# Mutating a minibinder against a DUF4362 protein

The starting design is a 90-residue helical minibinder that rests against the strands and loops of a DUF4362 domain-containing protein from Bacillales.

Target: MFIFLGGCSPATLLDAIEESGREHTEILFEDNNDNVVIFLSEDYTGQPMLSINTFSVDDSGYKYNSGSGEHSSDIDTSKIFEKIRVTSVGNNSFGALWGTVFLPNAETVNYSLEDENGDVIYTSSIEISEKNSVYQKLPEDIYDHTKRLHYKILDDHNDVLVEW

Starting design: MDLDEFASLAGLRFNILYLSTKNYNEIVKKEGKDIDEAINELYLLIKSLMSIETAINFLEEFLEEAKKQEDFDEDLYEFVKKFIEYIKSQ

Co-folded model of the target and the binder:
């Protein structure tokens, strides 16, 4: 009988995520400053899912922080042009704007955040990654007061493709 | 292997394309959506997910696998054939 001892961390982040029980995973974005990963996967029924969470890495390998702190949502396969959200990330955590943009010719997301009174408290711009993701960590005081998100998705000529 | 398994094993983005294609075929069949509109929307989805050549290769392999099914779905098969013809004409 062949026994592999537990306790070795996987050599790749992908393996660490899949060790937590995820299948058919594609990493869309990995931020090594905040140790954040955005990825696609399938649930047990084969439904595509979009997730964000944190991980750790040391000389022994990677550990995906399964459990609390993960945000996941279904991908709507009848139309998947964009899904952009503002949420917390990880435990004791920061806020981020993040998501996917499966929209042809999309290059940039310009967004604004409003507080409870409807005042704009933050604006920024993000380039959409080659793997169709967006991510930007938010300042703590901004995230804590954010109640509403607005965004525009722009092409390479700054023409508006989608406004939400 | 069944088609759900085939698409899932091909890769996540191929599975997304497969599931979207099935859903649009059902919308055309059951809700009366115009087939040309459905195919155009699927084409836009492909352009955001993968190269056109990659999508055609997957869809052609899908058609070969679909022929092997005991419960062959002729409606889906014909829908995908029309979709491939559309993509190639662009």

The binder's second helix makes most of the contacts, running from target strand residues E26 and L40 to E42, past P48, to the loop at T77. Its first helix reaches target H24 and E42, while its third lies against target I80 and F102 to P104. All structures and binding outcomes here are computed rather than measured.

## R13Q and L44V

Is this double mutant a stronger binder?

Prediction: No, it is far weaker. Binder R13 forms a salt bridge with target E26 and hydrogen bonds with K131 and N132, while binder L44 touches target P104. The mutant has no reliable pose. Losing the charge may matter, but the two mutations can't be separated.

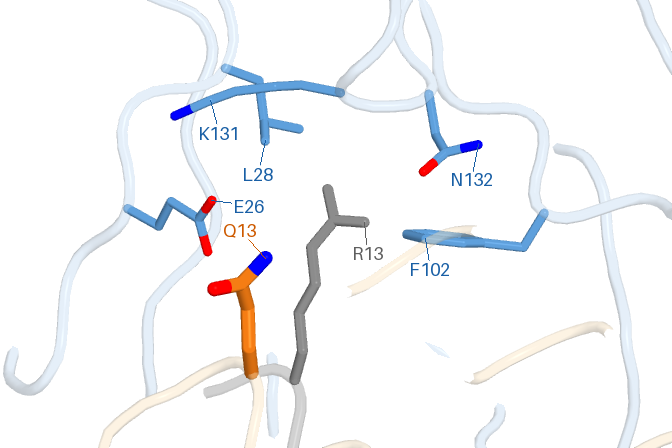
R13Q near target E26, K131 and N132, with the old side chain gray, the new one orange and target residues blue. Only one of the repeated predictions is pictured each time, with dashes for its possible hydrogen bonds; the description keeps to bonds found in a majority of the models.

## N15F and L45M

Is this pair worth synthesizing for tighter binding?

Prediction: No, it probably binds far worse. Binder N15 hydrogen-bonds to target E42 and the G46 backbone, which a phenylalanine side chain cannot do. Binder L45, against target I80, changes too, and with no dependable model of the complex the cause stays open.

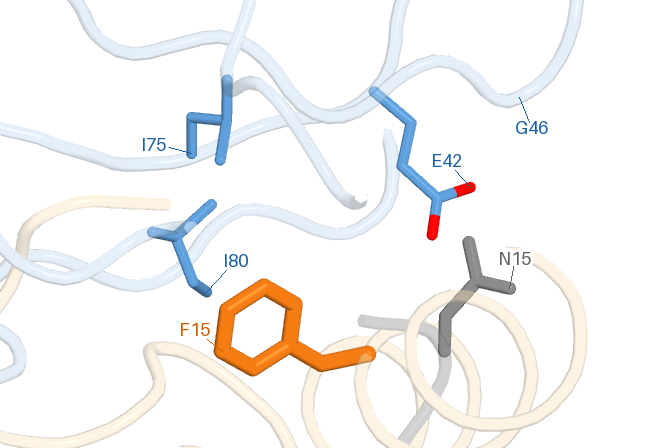
N15F overlaid on the earlier pose, near target E42 and G46.

## N15Y

True or false: N15Y weakens binding?

Prediction: True, by a large margin. No convincing pose emerges. Tyrosine can form hydrogen bonds, but is probably too bulky to replace asparagine between target E42 and G46.

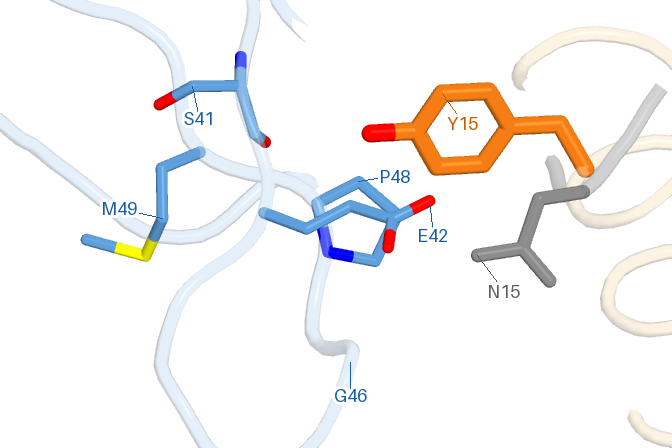
N15Y overlaid on the earlier pose, near target E42, G46 and P48.

## L12I

Does L12I make a stronger binder?

Prediction: Yes, far stronger. Isoleucine keeps leucine's contacts with target L40, S41 and E42 and adds P48. Branching closer to the backbone seems to fit these strands better. This mutant becomes the best design so far.

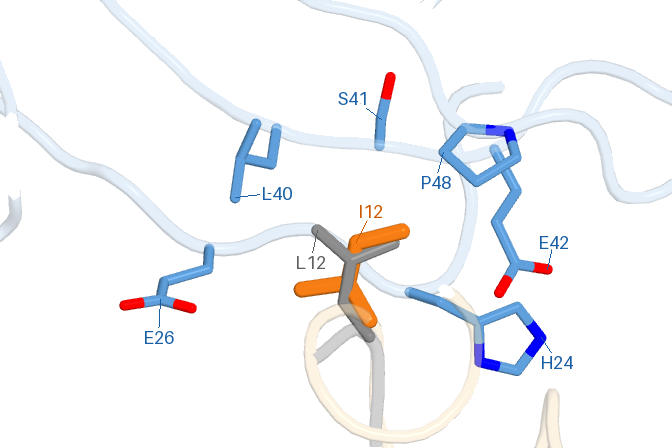
L12I beside target L40, S41, E42 and P48.

## Y24F

Is Y24F worth making to tighten binding?

Prediction: Probably not; binding looks unchanged. In the best design so far, binder Y24 leans on target S78 and K79. Phenylalanine keeps only the S78 contact, suggesting that the hydroxyl adds little. Tyrosine stays.

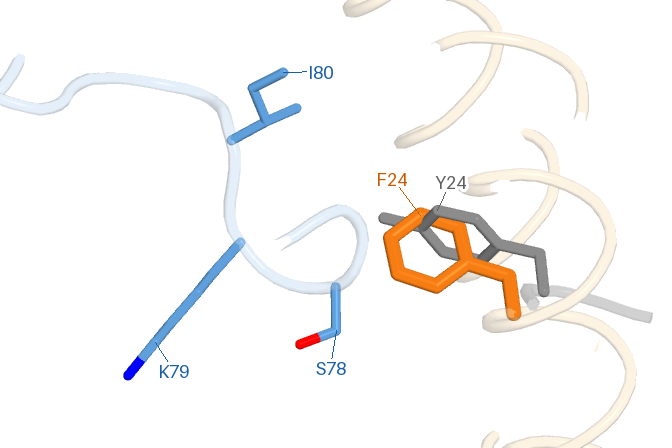
Y24F beside target S78, K79 and I80.

## S8L

True or false: S8L makes a weaker binder?

Prediction: True, much weaker. Binder S8, in the first helix, hydrogen-bonds to target H24 and E42. Leucine has no hydroxyl and may crowd this polar spot, though the mutant can't be placed with confidence.

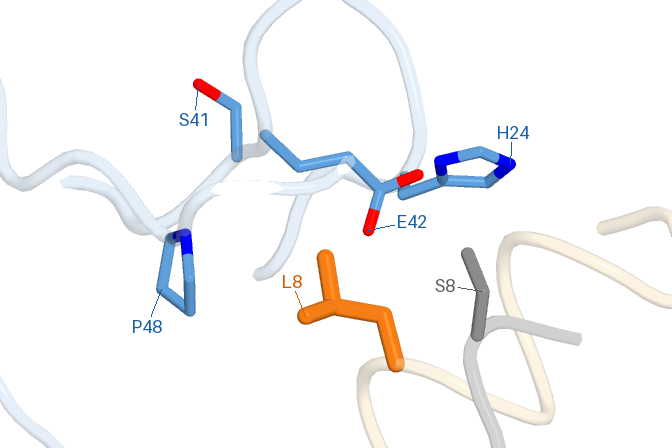
S8L near target H24 and E42.

## L19D

Is the L19D mutant a stronger binder?

Prediction: No, it is far weaker. Binder L19 spans target P48 and T77, whereas aspartate touches only T77. A short, charged side chain probably makes a poor partner for the nonpolar proline ring.

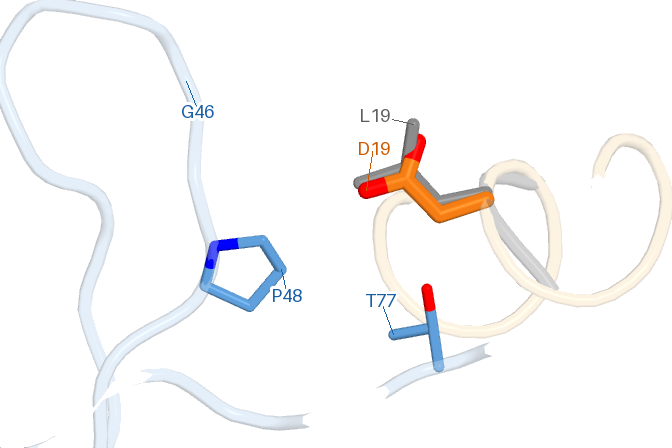
L19D near target P48 and T77.

## L9K

Is L9K worth synthesizing for higher affinity?

Prediction: Probably not; affinity looks about the same. Leucine and lysine both merely graze target H24, so this first-helix position appears peripheral. Leucine stays.

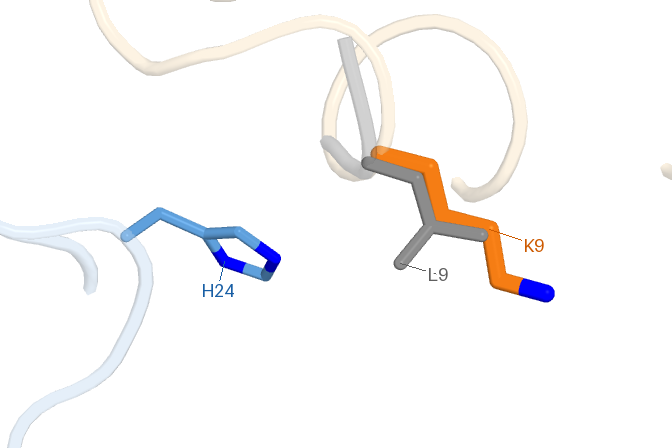
L9K beside target H24.

## L19N

True or false: L19N weakens binding?

Prediction: True, greatly. Asparagine gives up target P48, hydrogen-bonds to the T77 backbone and touches S78. The binder shifts, gaining contacts with target T77 and F102, but binder S8 loses both hydrogen bonds and binder N15 loses its bond to target E42. Since asparagine is neutral, lost nonpolar packing could explain both this result and L19D.

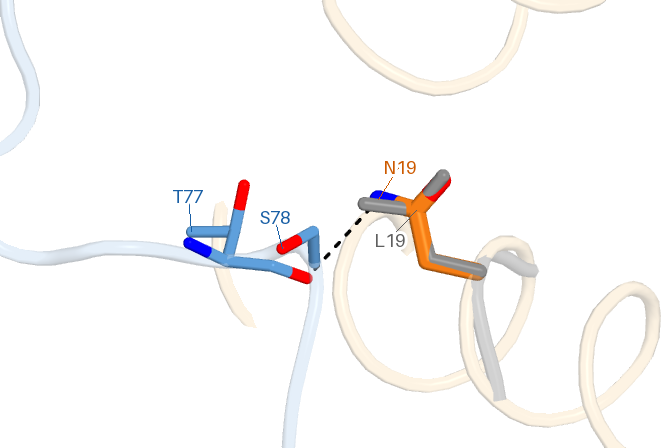
L19N near target T77 and S78, with the old binder overlaid on the new pose.

## I12T and L19D

Do I12T and L19D together strengthen binding?

Prediction: No, they weaken it sharply, leaving no trustworthy pose. Both put polar side chains where nonpolar ones meet target P48, and L19D is already costly alone.

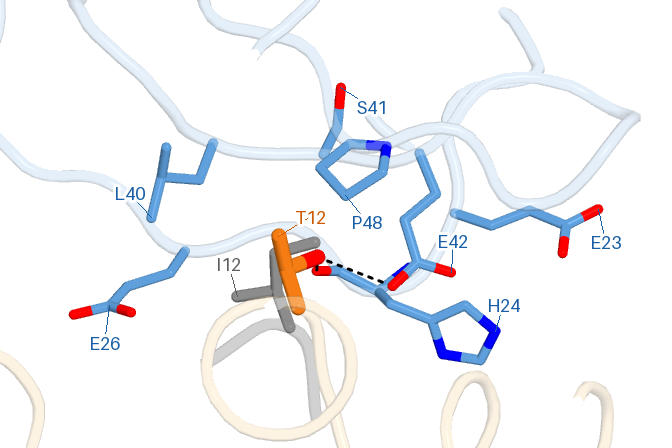
I12T from the double mutant, near target L40, E42 and P48.

## I12T

Is I12T alone worth making for tighter binding?

Prediction: No, it probably binds far worse. Threonine trades packing against target L40 to E42 and P48 for hydrogen bonds to E42 and the H24 backbone. It branches like isoleucine, so the site seems to need nonpolar bulk as well as shape.

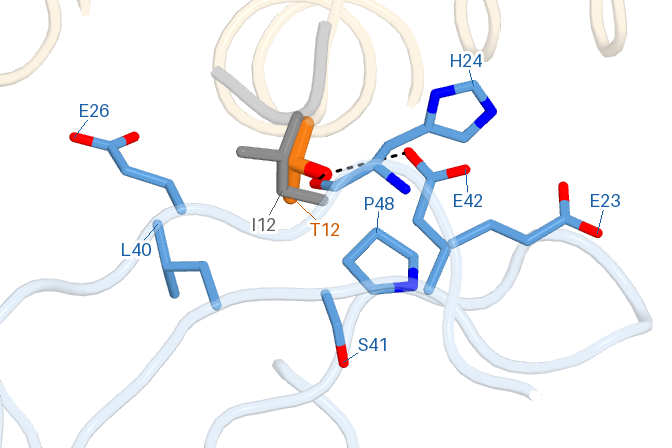
I12T near target H24, L40, E42 and P48.

## S20F

True or false: S20F makes a weaker binder?

Prediction: True, far weaker. Phenylalanine still touches target T77 but loses serine's hydrogen bond to its backbone. Binder R13 also lets go of target K131 and N132, hinting that the large ring disturbs how the helix sits.

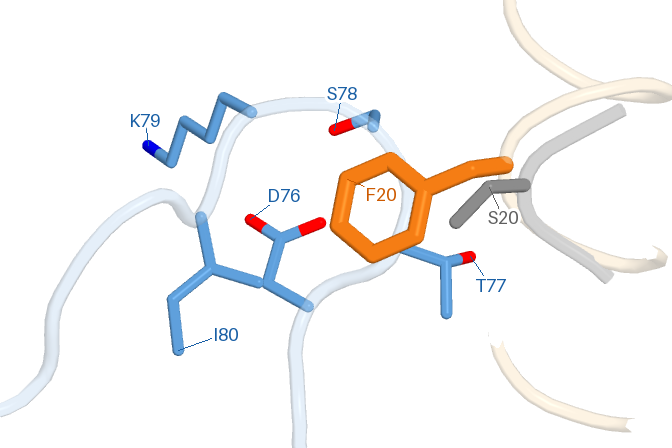
S20F beside the target loop from D76 to I80.

## E41M and L49I

Is this third-helix double mutant a stronger binder?

Prediction: No, it binds about as well. Binder E41 only brushes target I80, while methionine rests on target F81. Binder I49 keeps leucine's contact with target F102, and binder K47 picks up target P104. The added contacts bring no clear benefit, and neither mutation is kept.

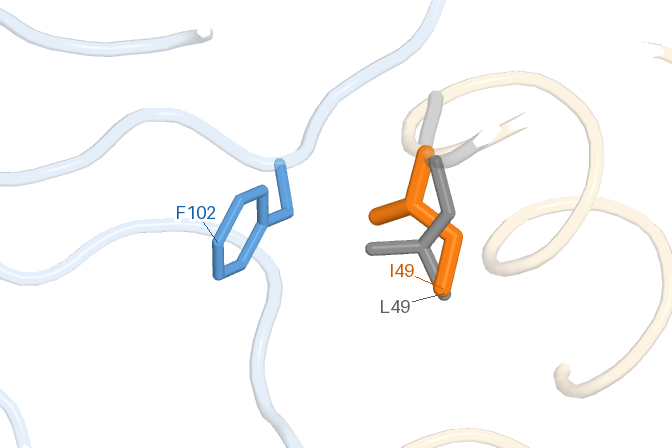
L49I beside target F102.

## D4H and I27Q

Is this pair worth synthesizing for tighter binding?

Prediction: Yes, it likely binds better. Binder D4 has no lasting contact, but histidine lies against target G46 and hydrogen-bonds to its backbone. Binder I27 skims target S78, whereas glutamine bonds to that residue's backbone. Binder S20 loses some packing on target T77. Either mutation or both could supply the gain, and both join L12I in the best design so far.

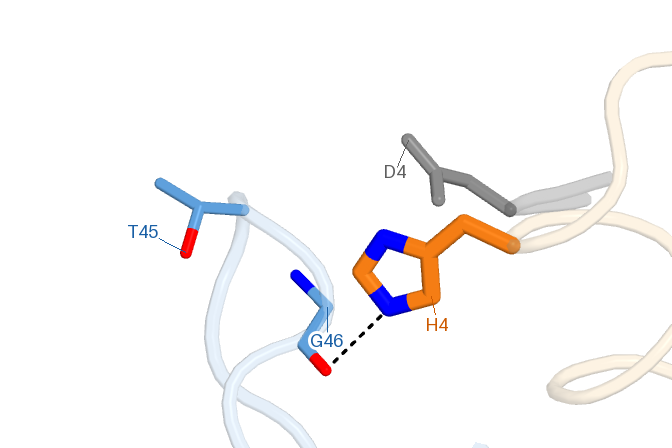
D4H beside target T45 and G46.

## R13L

True or false: R13L weakens binding?

Prediction: True, severely. Leucine still touches target E26 but loses the salt bridge and the hydrogen bonds to target K131 and N132. Binder S8 also loses its bond to target H24. Packing apparently cannot replace arginine's charged tip.

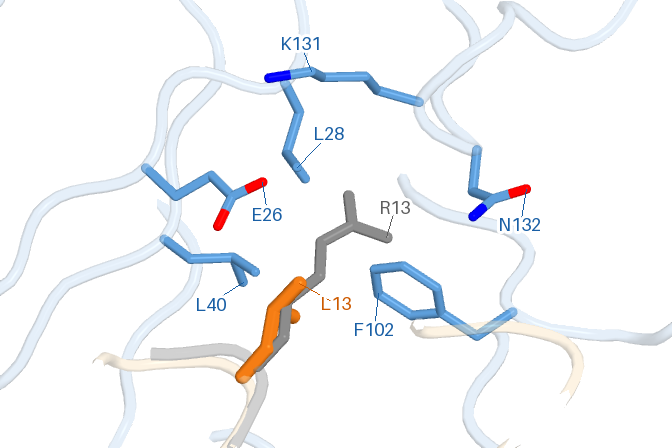
R13L near target E26, K131 and N132.

## L44M

Does L44M make a stronger binder?

Prediction: No, it binds about as well. Binder L44 now touches target I80 and P104. Methionine keeps only P104, which binder K47 also reaches, perhaps evening out the trade. Leucine stays.

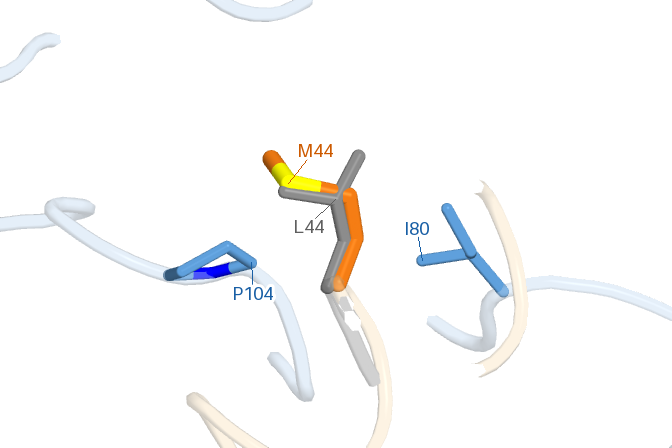
L44M near target I80 and P104.

## S20N and L45V

Is this pair worth making for higher affinity?

Prediction: No, it probably binds worse. Binder N20 touches target T77 without serine's hydrogen bond. Binder N23 loses its bonds to the same residue, and binder S8 its bond to target H24. Binder position 45 only swaps a glancing contact with target F102 for one with I80, so S20N is the likelier cause, though it isn't tested alone.

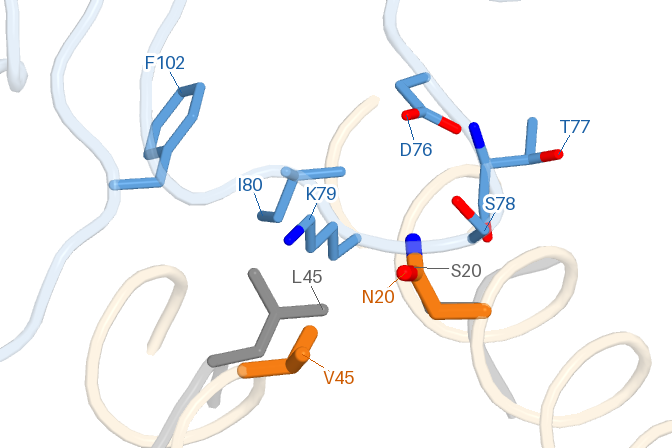
S20N and L45V near target T77, I80 and F102.

## R13N and Y24L

True or false: this pair makes a weaker binder?

Prediction: True, far weaker. Binder N13 hydrogen-bonds to target E26 but lacks arginine's salt bridge and its reach to target K131 and N132. Binder L24 loses tyrosine's contact with target K79. Both may contribute, though the result fits the other arginine replacements.

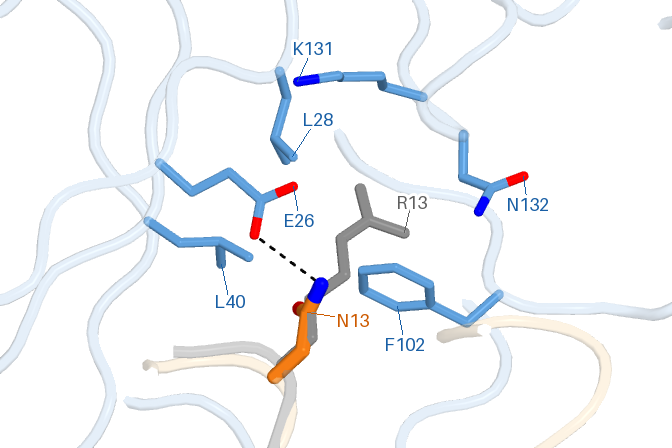
R13N near target E26, K131 and N132.

## The best design: D4H, L12I and I27Q

Final sequence: MDLHEFASLAGIRFNILYLSTKNYNEQVKKEGKDIDEAINELYLLIKSLMSIETAINFLEEFLEEAKKQEDFDEDLYEFVKKFIEYIKSQ

With these three mutations, the design is predicted to bind far better than the start, and its interface is modelled with confidence.

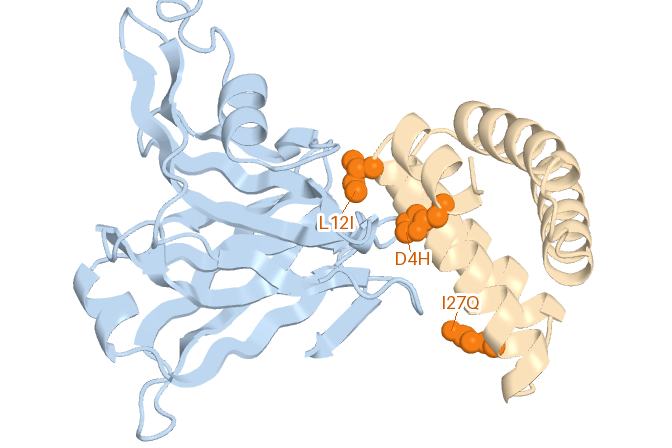
The final complex, with the target pale blue, the binder pale orange, and the D4H, L12I and I27Q side chains as orange spheres.

## What this target wants

The predictions favor a second helix with nonpolar side chains around target P48: isoleucine at binder positions 12 and 16, and leucine at 19. Beside them, they favor arginine at binder position 13 for target E26, K131 and N132. Small polar side chains suit binder positions 8, 15 and 20, where S8 and N15 bond to target E42 and S20 to the target T77 backbone.

At the edges, binder H4 and Q27 are favored as a pair, reaching the backbone of target G46 and S78. Binder L44, S48 and L49 cover target F102 to P104, and similar nonpolar residues appear tolerated at 44 and 49.

The predictions argue against polar residues at binder positions 12 and 19, bulky ones at 8, 15 and 20, and giving up the arginine at 13.